Designing a minibinder against an N-acyl homoserine lactonase family protein

The target, an N-acyl homoserine lactonase family protein from a Chloroflexota bacterium, had this sequence: MPRPAYSSPAVHPLHLADVVYPEGHPRYGETGPVFAFLVAHPDGSVLVDTGIGPPHELIDRLYKPVRYPLEEALAGIGLAPADVRLIINTHLHFDHCGGNQFFPGRPILVQRREHESSGAPGYTLPDWVDFPGANYQLLDGDGDLLPGLRVVATRHTPGHQSVVVDTDNGAIVIAGQATETAAEFEAEQEDSSILKLKSFRPVRVLFSHDFATWPQGLASAQL

The starting design was a 94-residue minibinder: GLDDKFEELAKRFSNEDLSVDEQVEIVKEFIKIVKKAKANGEDIDNLFKIIMKELPGWNASEEHIKELKDQVENKDSDDKDAQLIIMALFFEGI

The predicted pose of the binder on its target:
């Protein structure tokens, strides 16, 4: 299949689940999405996060997820799992790495600090990080991964990273969980991670757990 | 009921004055209650809600967590209810 000549990267949000936040969580009483993101890159498709993994008693009791299979989400944009060249994990909480196990042998790019931190009890589900054929490639801070695609270290977990994608229409930031919401992103004036992301002058910022995007408005209704 | 007993135990578990051995005994009680509720066909979702409500921000060193886990799980490393309770006590979540 010929690749379009001179196309710039594009970003496709993948709605992989809806969850109900349990008592004790700051968002208790809310239902929220779980997103991953497909970067359609001239040098190959890049999958940013992989959602929640297979049914699991703890996850299903706490969050009551309605899962939308990753393979179907990819098919909705004309792709199969085999088309994914590499994976970037923003971090290794269970709802961001749970589908990694469907990509044995595929490079998974994650911060070294995140991979090391993920071994702590309760951090994530170890079997979802540590599965047969896992091929983690560890990063140390900010870095350019492909032309027009870079990672930047940001807040949330010790090795959380956001992804910056240069498109013909301007930079798109996949914030991950650097903030929970578009409104929080807009309001934040002092946090070094958020100022860093704003410094890229993005035309759009996307979030793991918010249907809204930044800037807020008509475009948020598209998700 | 089982929910009241579970909640009382969860509040005691958070007490900073407990030794590791006392915490182990409470975790064993959590496991017994879950197993009893499952055996009775009862919904155990509320038991996990109690853990999440009563234990947020409980801090222990990784060494203490490992020791507690080792003491609880050594007798039956394939005990799914024990594994589930240990995971819930320390789970960071979303």
């Amino acid at each position: 299949m010929p690749r379009p000549a001179y196309s710039s990267p594009a970003v496709h949000p993948l709605h992989l689940a809806d969850v109900v936040y349990p008592e004790g969580h700051p968002r208790y009483g809310e239902t929220g999405p779980v997103f991953a993101f497909l970067v359609a890159h001239p040098d190959g498709s890049v999958l940013v996060d992989t959602g929640i993994g297979p049914p699991h008693e703890l996850i299903d009791r706490l969050y009551k997820p309605v899962r939308y299979p990753l393979e179907e989400a990819l098919a909705g944009i004309g792709l199969a799992p085999a088309d994914v060249r590499l994976i970037i994990n923003t971090h290794l909480h269970f709802d961001h790495c749970g589908g990694n196990q469907f990509f044995p042998g595929r490079p998974i790019l994650v911060q070294r600090r995140e991979h090391e931190s993920s071994g702590a009890p309760g951090y994530t589900l170890p079997d979802w990080v540590d599965f047969p054929g896992a091929n983690y490639q560890l990063l140390d801070g900010d870095g350019d991964l492909l032309p027009g695609l870079r990672v930047v270290a940001t807040r949330h977990t010790p090795g959380h990273q956001s992804v910056v994608v240069d498109t013909d229409n301007g930079a798109i930031v996949i914030a991950g969980q650097a903030t929970e919401t578009a409104a929080e992103f807009e309001a934040e004036q002092e946090d070094s991670s958020i100022l860093k992301l704003k410094s890229f002058r993005p035309v759009r910022v996307l979030f793991s757990h918010d249907f809204a995007t930044w800037p807020q408005g008509l475009a948020s209704a598209q998700l | 009921g089982l929910d009241d007993k579970f909640e009382e135990l969860a509040k005691r578990f958070s007490n900073e004055d407990l030794s590791v051995d006392e915490q182990v005994e409470i975790v064993k009680e959590f496991i017994k209650i879950v197993k009893k509720a499952k055996a009775n066909g009862e919904d155990i979702d509320n038991l996990f809600k109690i853990i999440m409500k009563e234990l947020p921000g409980w801090n222990a060193s990784e060494e203490h967590i490992k020791e507690l886990k080792d003491q609880v799980e050594n007798k039956d490393s394939d005990d799914k209810d024990a594994q589930l309770i240990i995971m819930a006590l320390f789970f960071e979540g979303i």

The site comprised a helical stretch of the target from Glu57 to Tyr63, the region from Val19 to His25, and loops carrying His93 to Asp95, Pro121 to Leu125 and His209. Helices 2 and 3 of the starting binder met the helical stretch through salt bridges and nonpolar packing. Helix 4 touched target Pro121, helix 5 lay against target Leu58, and the binder's C-terminal loop reached a group of largely aromatic and aliphatic side chains.

All structures and effects described here came from computation, not from experiment. Each step altered the baseline, meaning the best design up to that point, and every change refers to a binder residue.

Step 1. Together, L84A and I94T were predicted to be highly damaging. Binder Leu84, in helix 5, had rested on target Glu57 and Leu58. Binder Ile94, the last residue, had packed against target Val19, Tyr21, Tyr63, Phe94, Asp95 and His209. Both replacements offered less nonpolar surface, a plausible reason why the variant could not be docked reliably, although their effects could not be separated. The starting design remained the baseline.

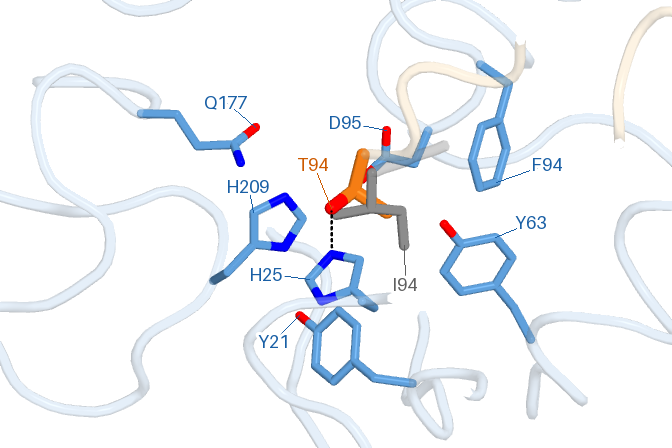
I94T near target Tyr21, Tyr63, Phe94 and His209, with the old side chain gray, the new one orange and target residues blue. Dashes in these pictures mark polar contacts in a single prediction; the text counts only contacts that most of the models share.

Step 2. K69Q was predicted to be tolerated, leaving binding about the same. Lys69, in binder helix 4, had no consistent partner on the target, whereas the glutamine lay against target Pro121. Neither the added contact nor the lost charge appeared to matter much, and the change was not kept.

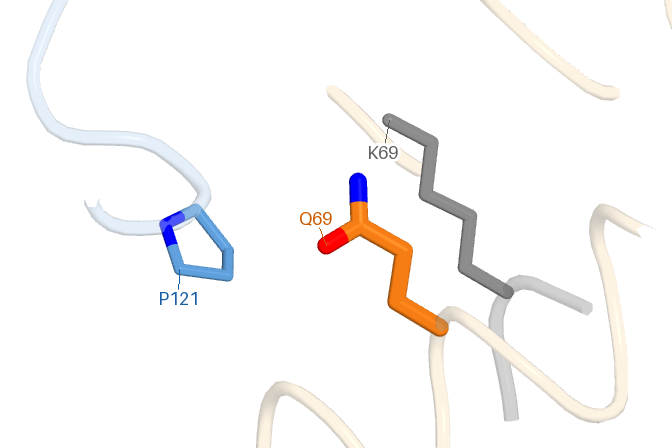
K69Q beside target Pro121.

Step 3. The design with I65K and F91W was a better predicted binder and became the baseline. In the C-terminal loop, binder Phe91 had packed among target Leu58, Ile59, Leu62, Phe94, Thr124 and Leu125. Tryptophan kept these contacts, reached Tyr63 and Gly122 as well, and formed a hydrogen bond to Tyr63. Its larger ring, which carries an NH donor, probably suited this mostly nonpolar pocket, though it was not tested apart from I65K. In helix 4, binder Lys65 gave up the contact that isoleucine had made with target Pro121. Hydrogen bonds from binder Glu92 to target His93 and from the backbone of binder Ile94 to target His25 also disappeared.

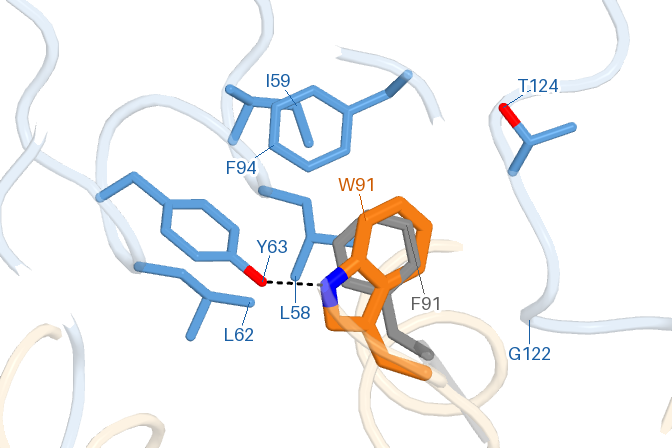
F91W among target Leu58, Ile59, Leu62, Tyr63 and Phe94.

Step 4. E92I alone was expected to hurt binding severely and was discarded. Binder Glu92 had lain against target Gly122 and Tyr123, with a hydrogen bond between its backbone and that of Gly122. The variant gave no trustworthy model of the complex. Isoleucine can make the same backbone bond in principle, so its branching near the main chain or its lack of charge may have been unsuitable in this loop.

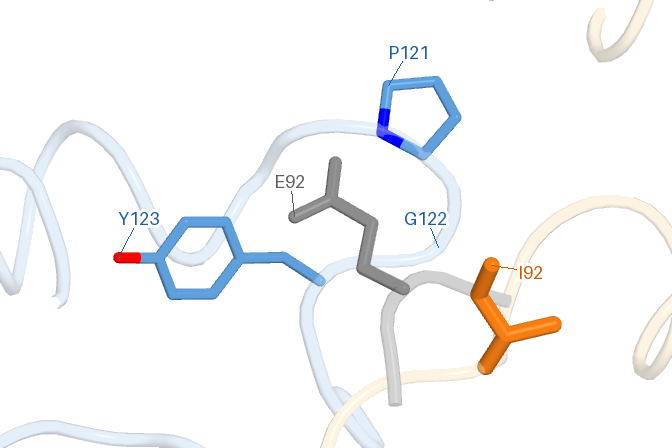
E92I next to target Pro121, Gly122 and Tyr123.

Step 5. F48Q made the design much less likely to bind, by the model, and the baseline stood. The ring of binder Phe48, in helix 3, had packed against target Arg61, and glutamine formed a hydrogen bond to that residue instead. Elsewhere, binder Glu92 regained its bond to target His93, but binder Ile94 lost its backbone bond to target Tyr63. An aromatic face can lie along an arginine side chain, and a polar link was apparently a poor substitute.

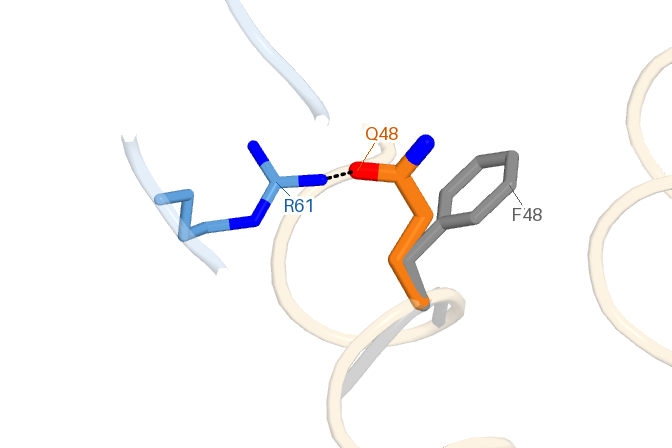
F48Q at target Arg61, with the old binder superimposed on the new pose.

Step 6. The pair D3L and F90L was predicted to boost binding, and both were carried forward. Binder position 3, in helix 1, had no regular contact with the target in either form. At position 90, in helix 5, leucine packed on target Pro121 as phenylalanine had. The salt bridge from binder Lys38 to target Glu57 was lost, as was a contact between binder Lys69 and Pro121. These contacts did not account for the gain.

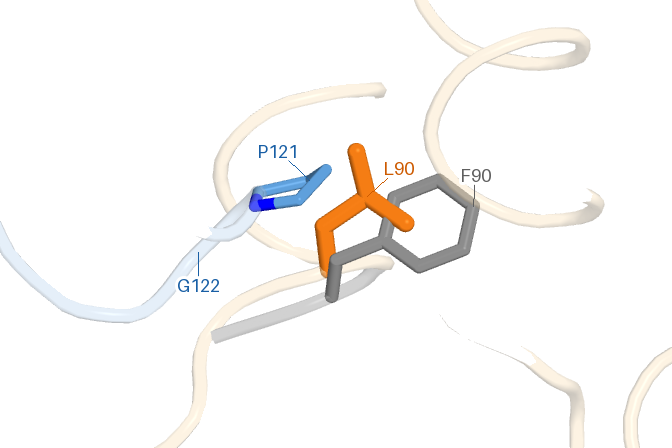
F90L beside target Pro121 and Gly122.

Step 7. M87I was predicted to diminish binding sharply and was not retained. Both side chains at this position in binder helix 5 packed against target Leu58, so no missing contact explained the result. Isoleucine branches at its beta carbon, which makes it bulkier near the backbone and less favorable in a helix than methionine. The difficulty may therefore have been one of shape.

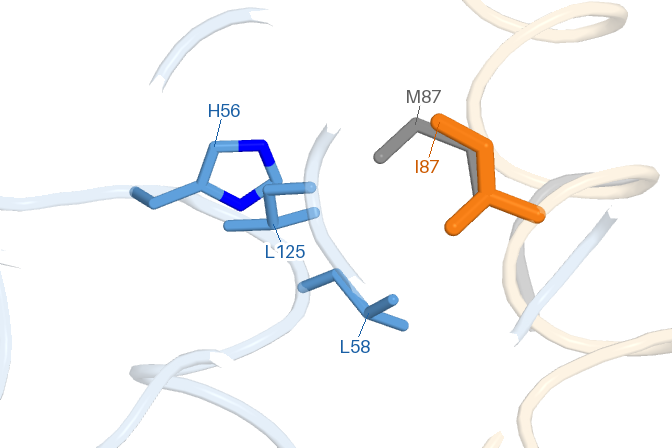
M87I near target His56, Leu58 and Leu125.

Step 8. Combining F48L and K53M gave a far poorer predicted binder, which was set aside. The two helix 3 positions kept their partners, Leu48 on target Arg61 and Met53 on target Glu23. However, binder Trp91, Glu92 and Ile94 lost contact with target Leu62, Tyr123 and Asp95, respectively. Binder Asp81 also came near the similarly charged target Glu57, although Lys38 and Asp43 of the binder gained salt bridges. Removing the ring beside an arginine, or the positive charge beside a glutamate, could have disturbed the fit.

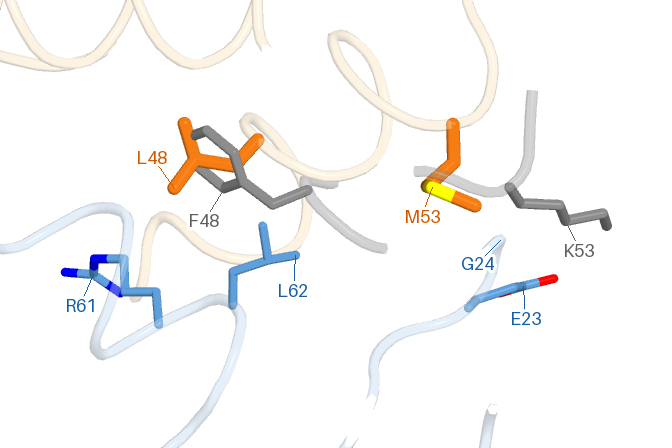
K53M and F48L with target Glu23, Gly24, Arg61 and Leu62.

Step 9. With F48V and I94A, the design was far less likely to bind, according to the model, and neither change was kept. Binder Val48 no longer reached target Arg61 and only grazed Leu62. Binder Ala94 touched target His93 and Phe94 but lost isoleucine's contacts with Tyr21, Tyr63, Asp95 and His209, and its backbone hydrogen bond moved from Tyr63 to His25. Both side chains were probably too short for the spaces they had inherited.

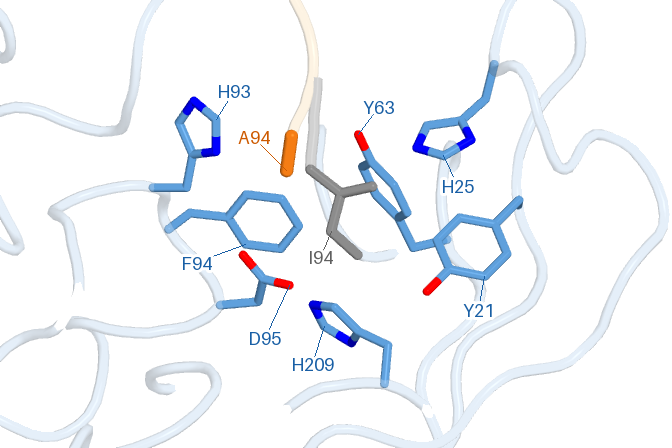
I94A among target Tyr21, His25, Tyr63, His93, Phe94 and His209.

Step 10. I44T with D45I was expected to hurt greatly, so the baseline was unchanged. In helix 3, binder Ile44 had packed on target Arg61, while Asp45 had formed salt bridges to Arg61 and Lys64. Thr44 made no lasting contact, and Ile45 packed on target Arg61 and Leu62 with no charge to offer. Binder Phe48 shifted from Arg61 to Leu58 and Leu62, and binder Leu84 lost both its partners. A new salt bridge from binder Asp43 to Arg61 seemingly could not offset this rearrangement.

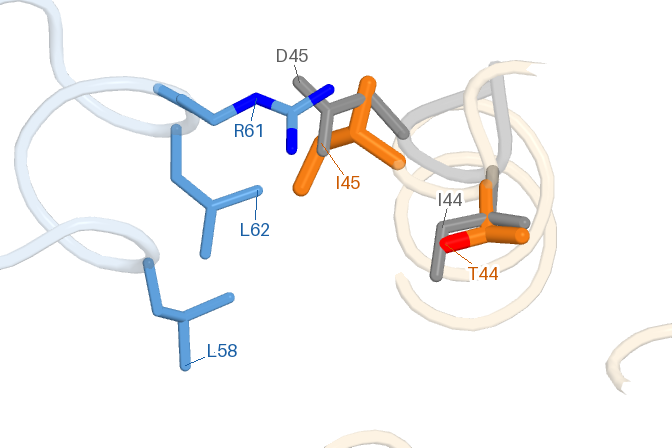
D45I and I44T near target Leu58, Arg61 and Leu62, with the old binder overlaid on the new pose.

Step 11. L84K and W91R were jointly predicted to be very damaging and were dropped. Binder Leu84 and Trp91 had both covered target Leu58, and the tryptophan had filled the neighboring pocket. No credible bound arrangement emerged for the variant. Burying a charge among nonpolar groups is costly, which may have been the problem at either position.

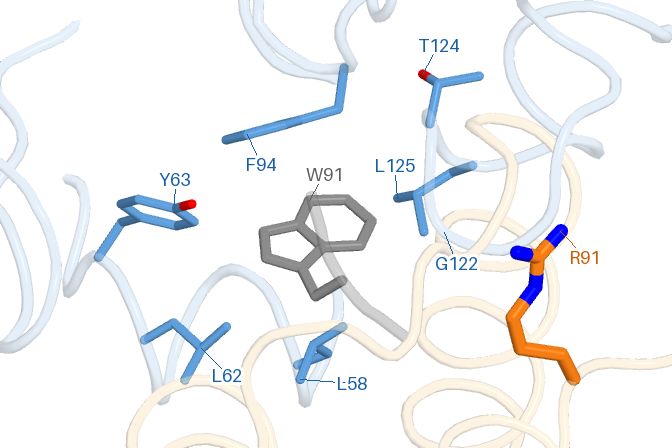
W91R near target Leu58, Leu62, Tyr63 and Phe94, with the variant placed on the earlier design's pose.

Step 12. P56A together with M87L was predicted to be advantageous, and this design became the baseline. Binder Pro56, in helix 3, had only brushed target Gly24, whereas alanine packed against it. Binder Leu87 preserved the contact with target Leu58. Binder Phe48 gained contact with Leu58 and binder Ile94 with target Val19, while Trp91 lost its packing on target Tyr63 but kept the hydrogen bond. Alanine fits a helix more readily than proline, and leucine lacks isoleucine's beta branch, so either change could have improved the fit.

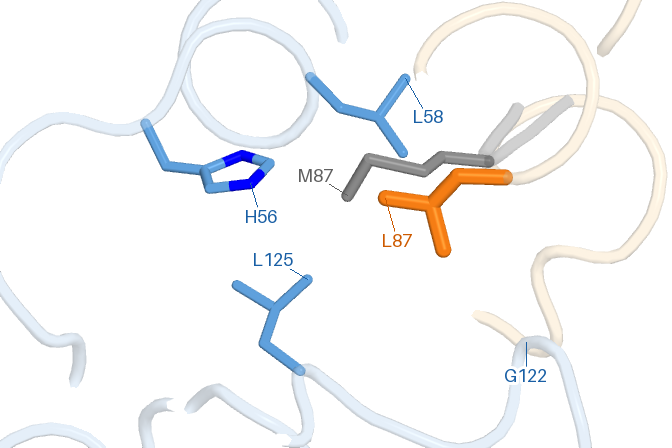
M87L beside target His56, Leu58, Gly122 and Leu125.

Step 13. F30M was expected to help binding and was adopted. Neither phenylalanine nor methionine at this position in binder helix 2 made a sustained contact with the target. The interface offered no explanation, although the more flexible side chain may have altered packing within the binder.

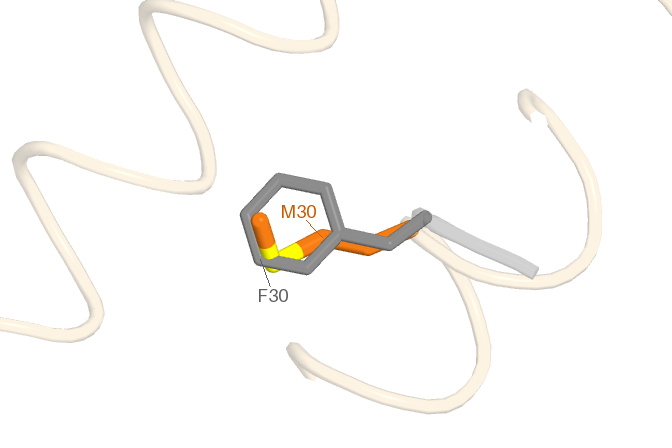
F30M, with no target residue close enough to be drawn.

Step 14. The variant carrying I44V and L87I was a much poorer predicted binder and did not replace the baseline. Binder Val44 still packed on target Arg61, and Ile87 on target Leu58. Binder Ile94 exchanged target Val19 for His25, and the salt bridge from binder Lys38 to target Glu57 returned. These small differences explained little. The result agreed with step 7 in suggesting that isoleucine was unsuitable at position 87, but the shorter residue at 44 may have contributed.

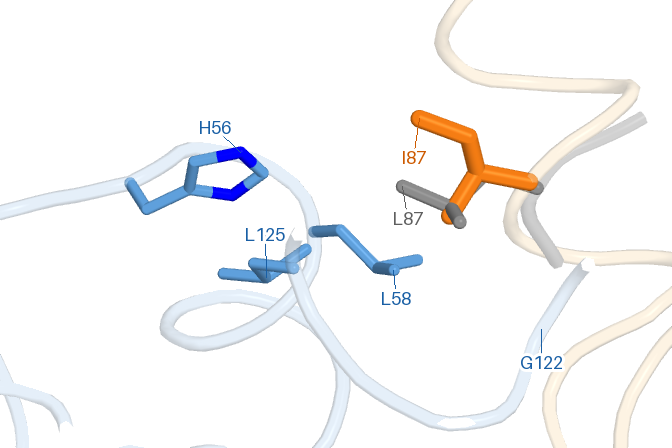
L87I near target His56, Leu58, Gly122 and Leu125.

Step 15. F48R and K65L were together predicted to diminish binding drastically, and both were rejected. In the baseline, binder Phe48 lay on target Leu58 and Arg61, and binder Lys65 now touched target Pro121. The variant could not be placed on the target with confidence. An arginine at 48 would face another positive charge, making it the likelier cause, though K65L was not tested alone.

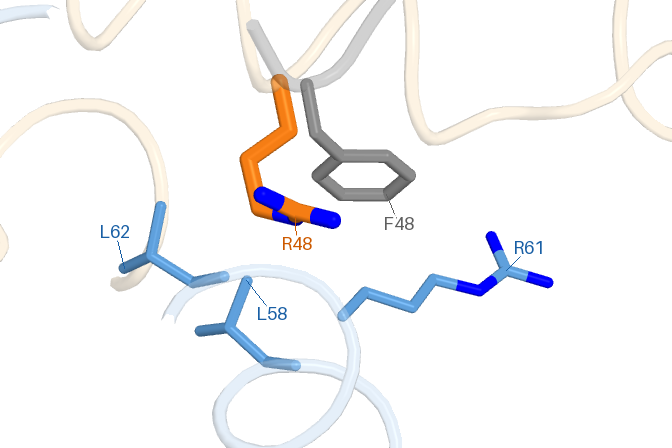
F48R with target Leu58, Arg61 and Leu62.

Step 16. D43S with W91L left the design less likely to bind, by the model, and was not kept. Ser43, in the binder loop before helix 3, lost the salt bridge that aspartate had made to target Arg61. Binder Leu91 retained target Phe94, Thr124 and Leu125 but lost Leu58, Ile59, Leu62, Gly122 and the hydrogen bond to Tyr63. New contacts, including binder Ala88 on Leu58 and Leu87 on Leu125, apparently did not compensate for the partly emptied pocket and the missing charge.

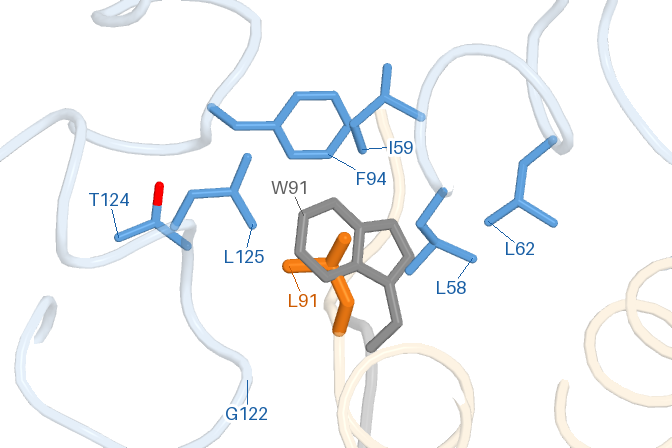
W91L among target Leu58, Ile59, Leu62, Phe94, Thr124 and Leu125.

The best design was the one from step 13, which carried D3L, F30M, P56A, I65K, M87L, F90L and F91W. It was a far better predicted binder than the starting design, and its interface was modelled with confidence.

Its sequence was: GLLDKFEELAKRFSNEDLSVDEQVEIVKEMIKIVKKAKANGEDIDNLFKIIMKELAGWNASEEHKKELKDQVENKDSDDKDAQLIILALLWEGI

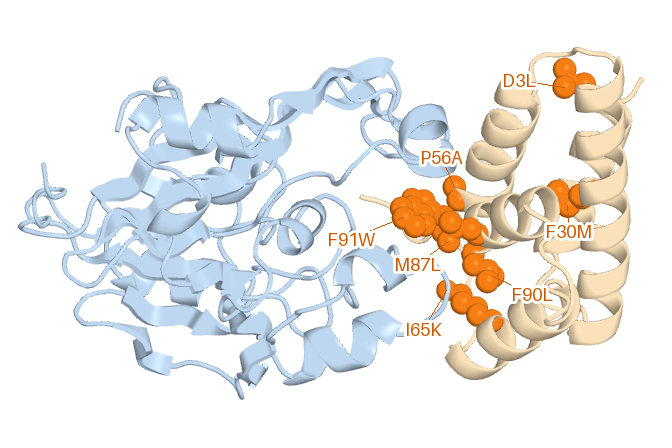
The whole final complex, with the target pale blue, the binder pale orange and the side chains that differ from the start shown as orange spheres.

Overall, the predictions favored a binder that filled the nonpolar surface around target Leu58, Leu62, Tyr63 and Phe94. The preferred C-terminal loop had a large aromatic residue at 91, ideally tryptophan bonded to target Tyr63, glutamate at 92 against target Gly122 and Tyr123, and isoleucine at 94 reaching target Tyr21 and His209. In helix 5, leucines at 84 and 87 covered target Leu58, and leucine sufficed at 90 beside target Pro121. Target Arg61 was best met with both packing and opposite charge, from binder Phe48 and Ile44 and from Asp43 and Asp45. Several of these preferences rested on paired changes, and the clearest single-change evidence was against glutamine at 48 and isoleucine at 87 or 92. The predictions also argued for avoiding smaller side chains at 44, 48, 84, 91 and 94, positive charge at 48, 84 and 91, and loss of the acidic residues facing target Arg61.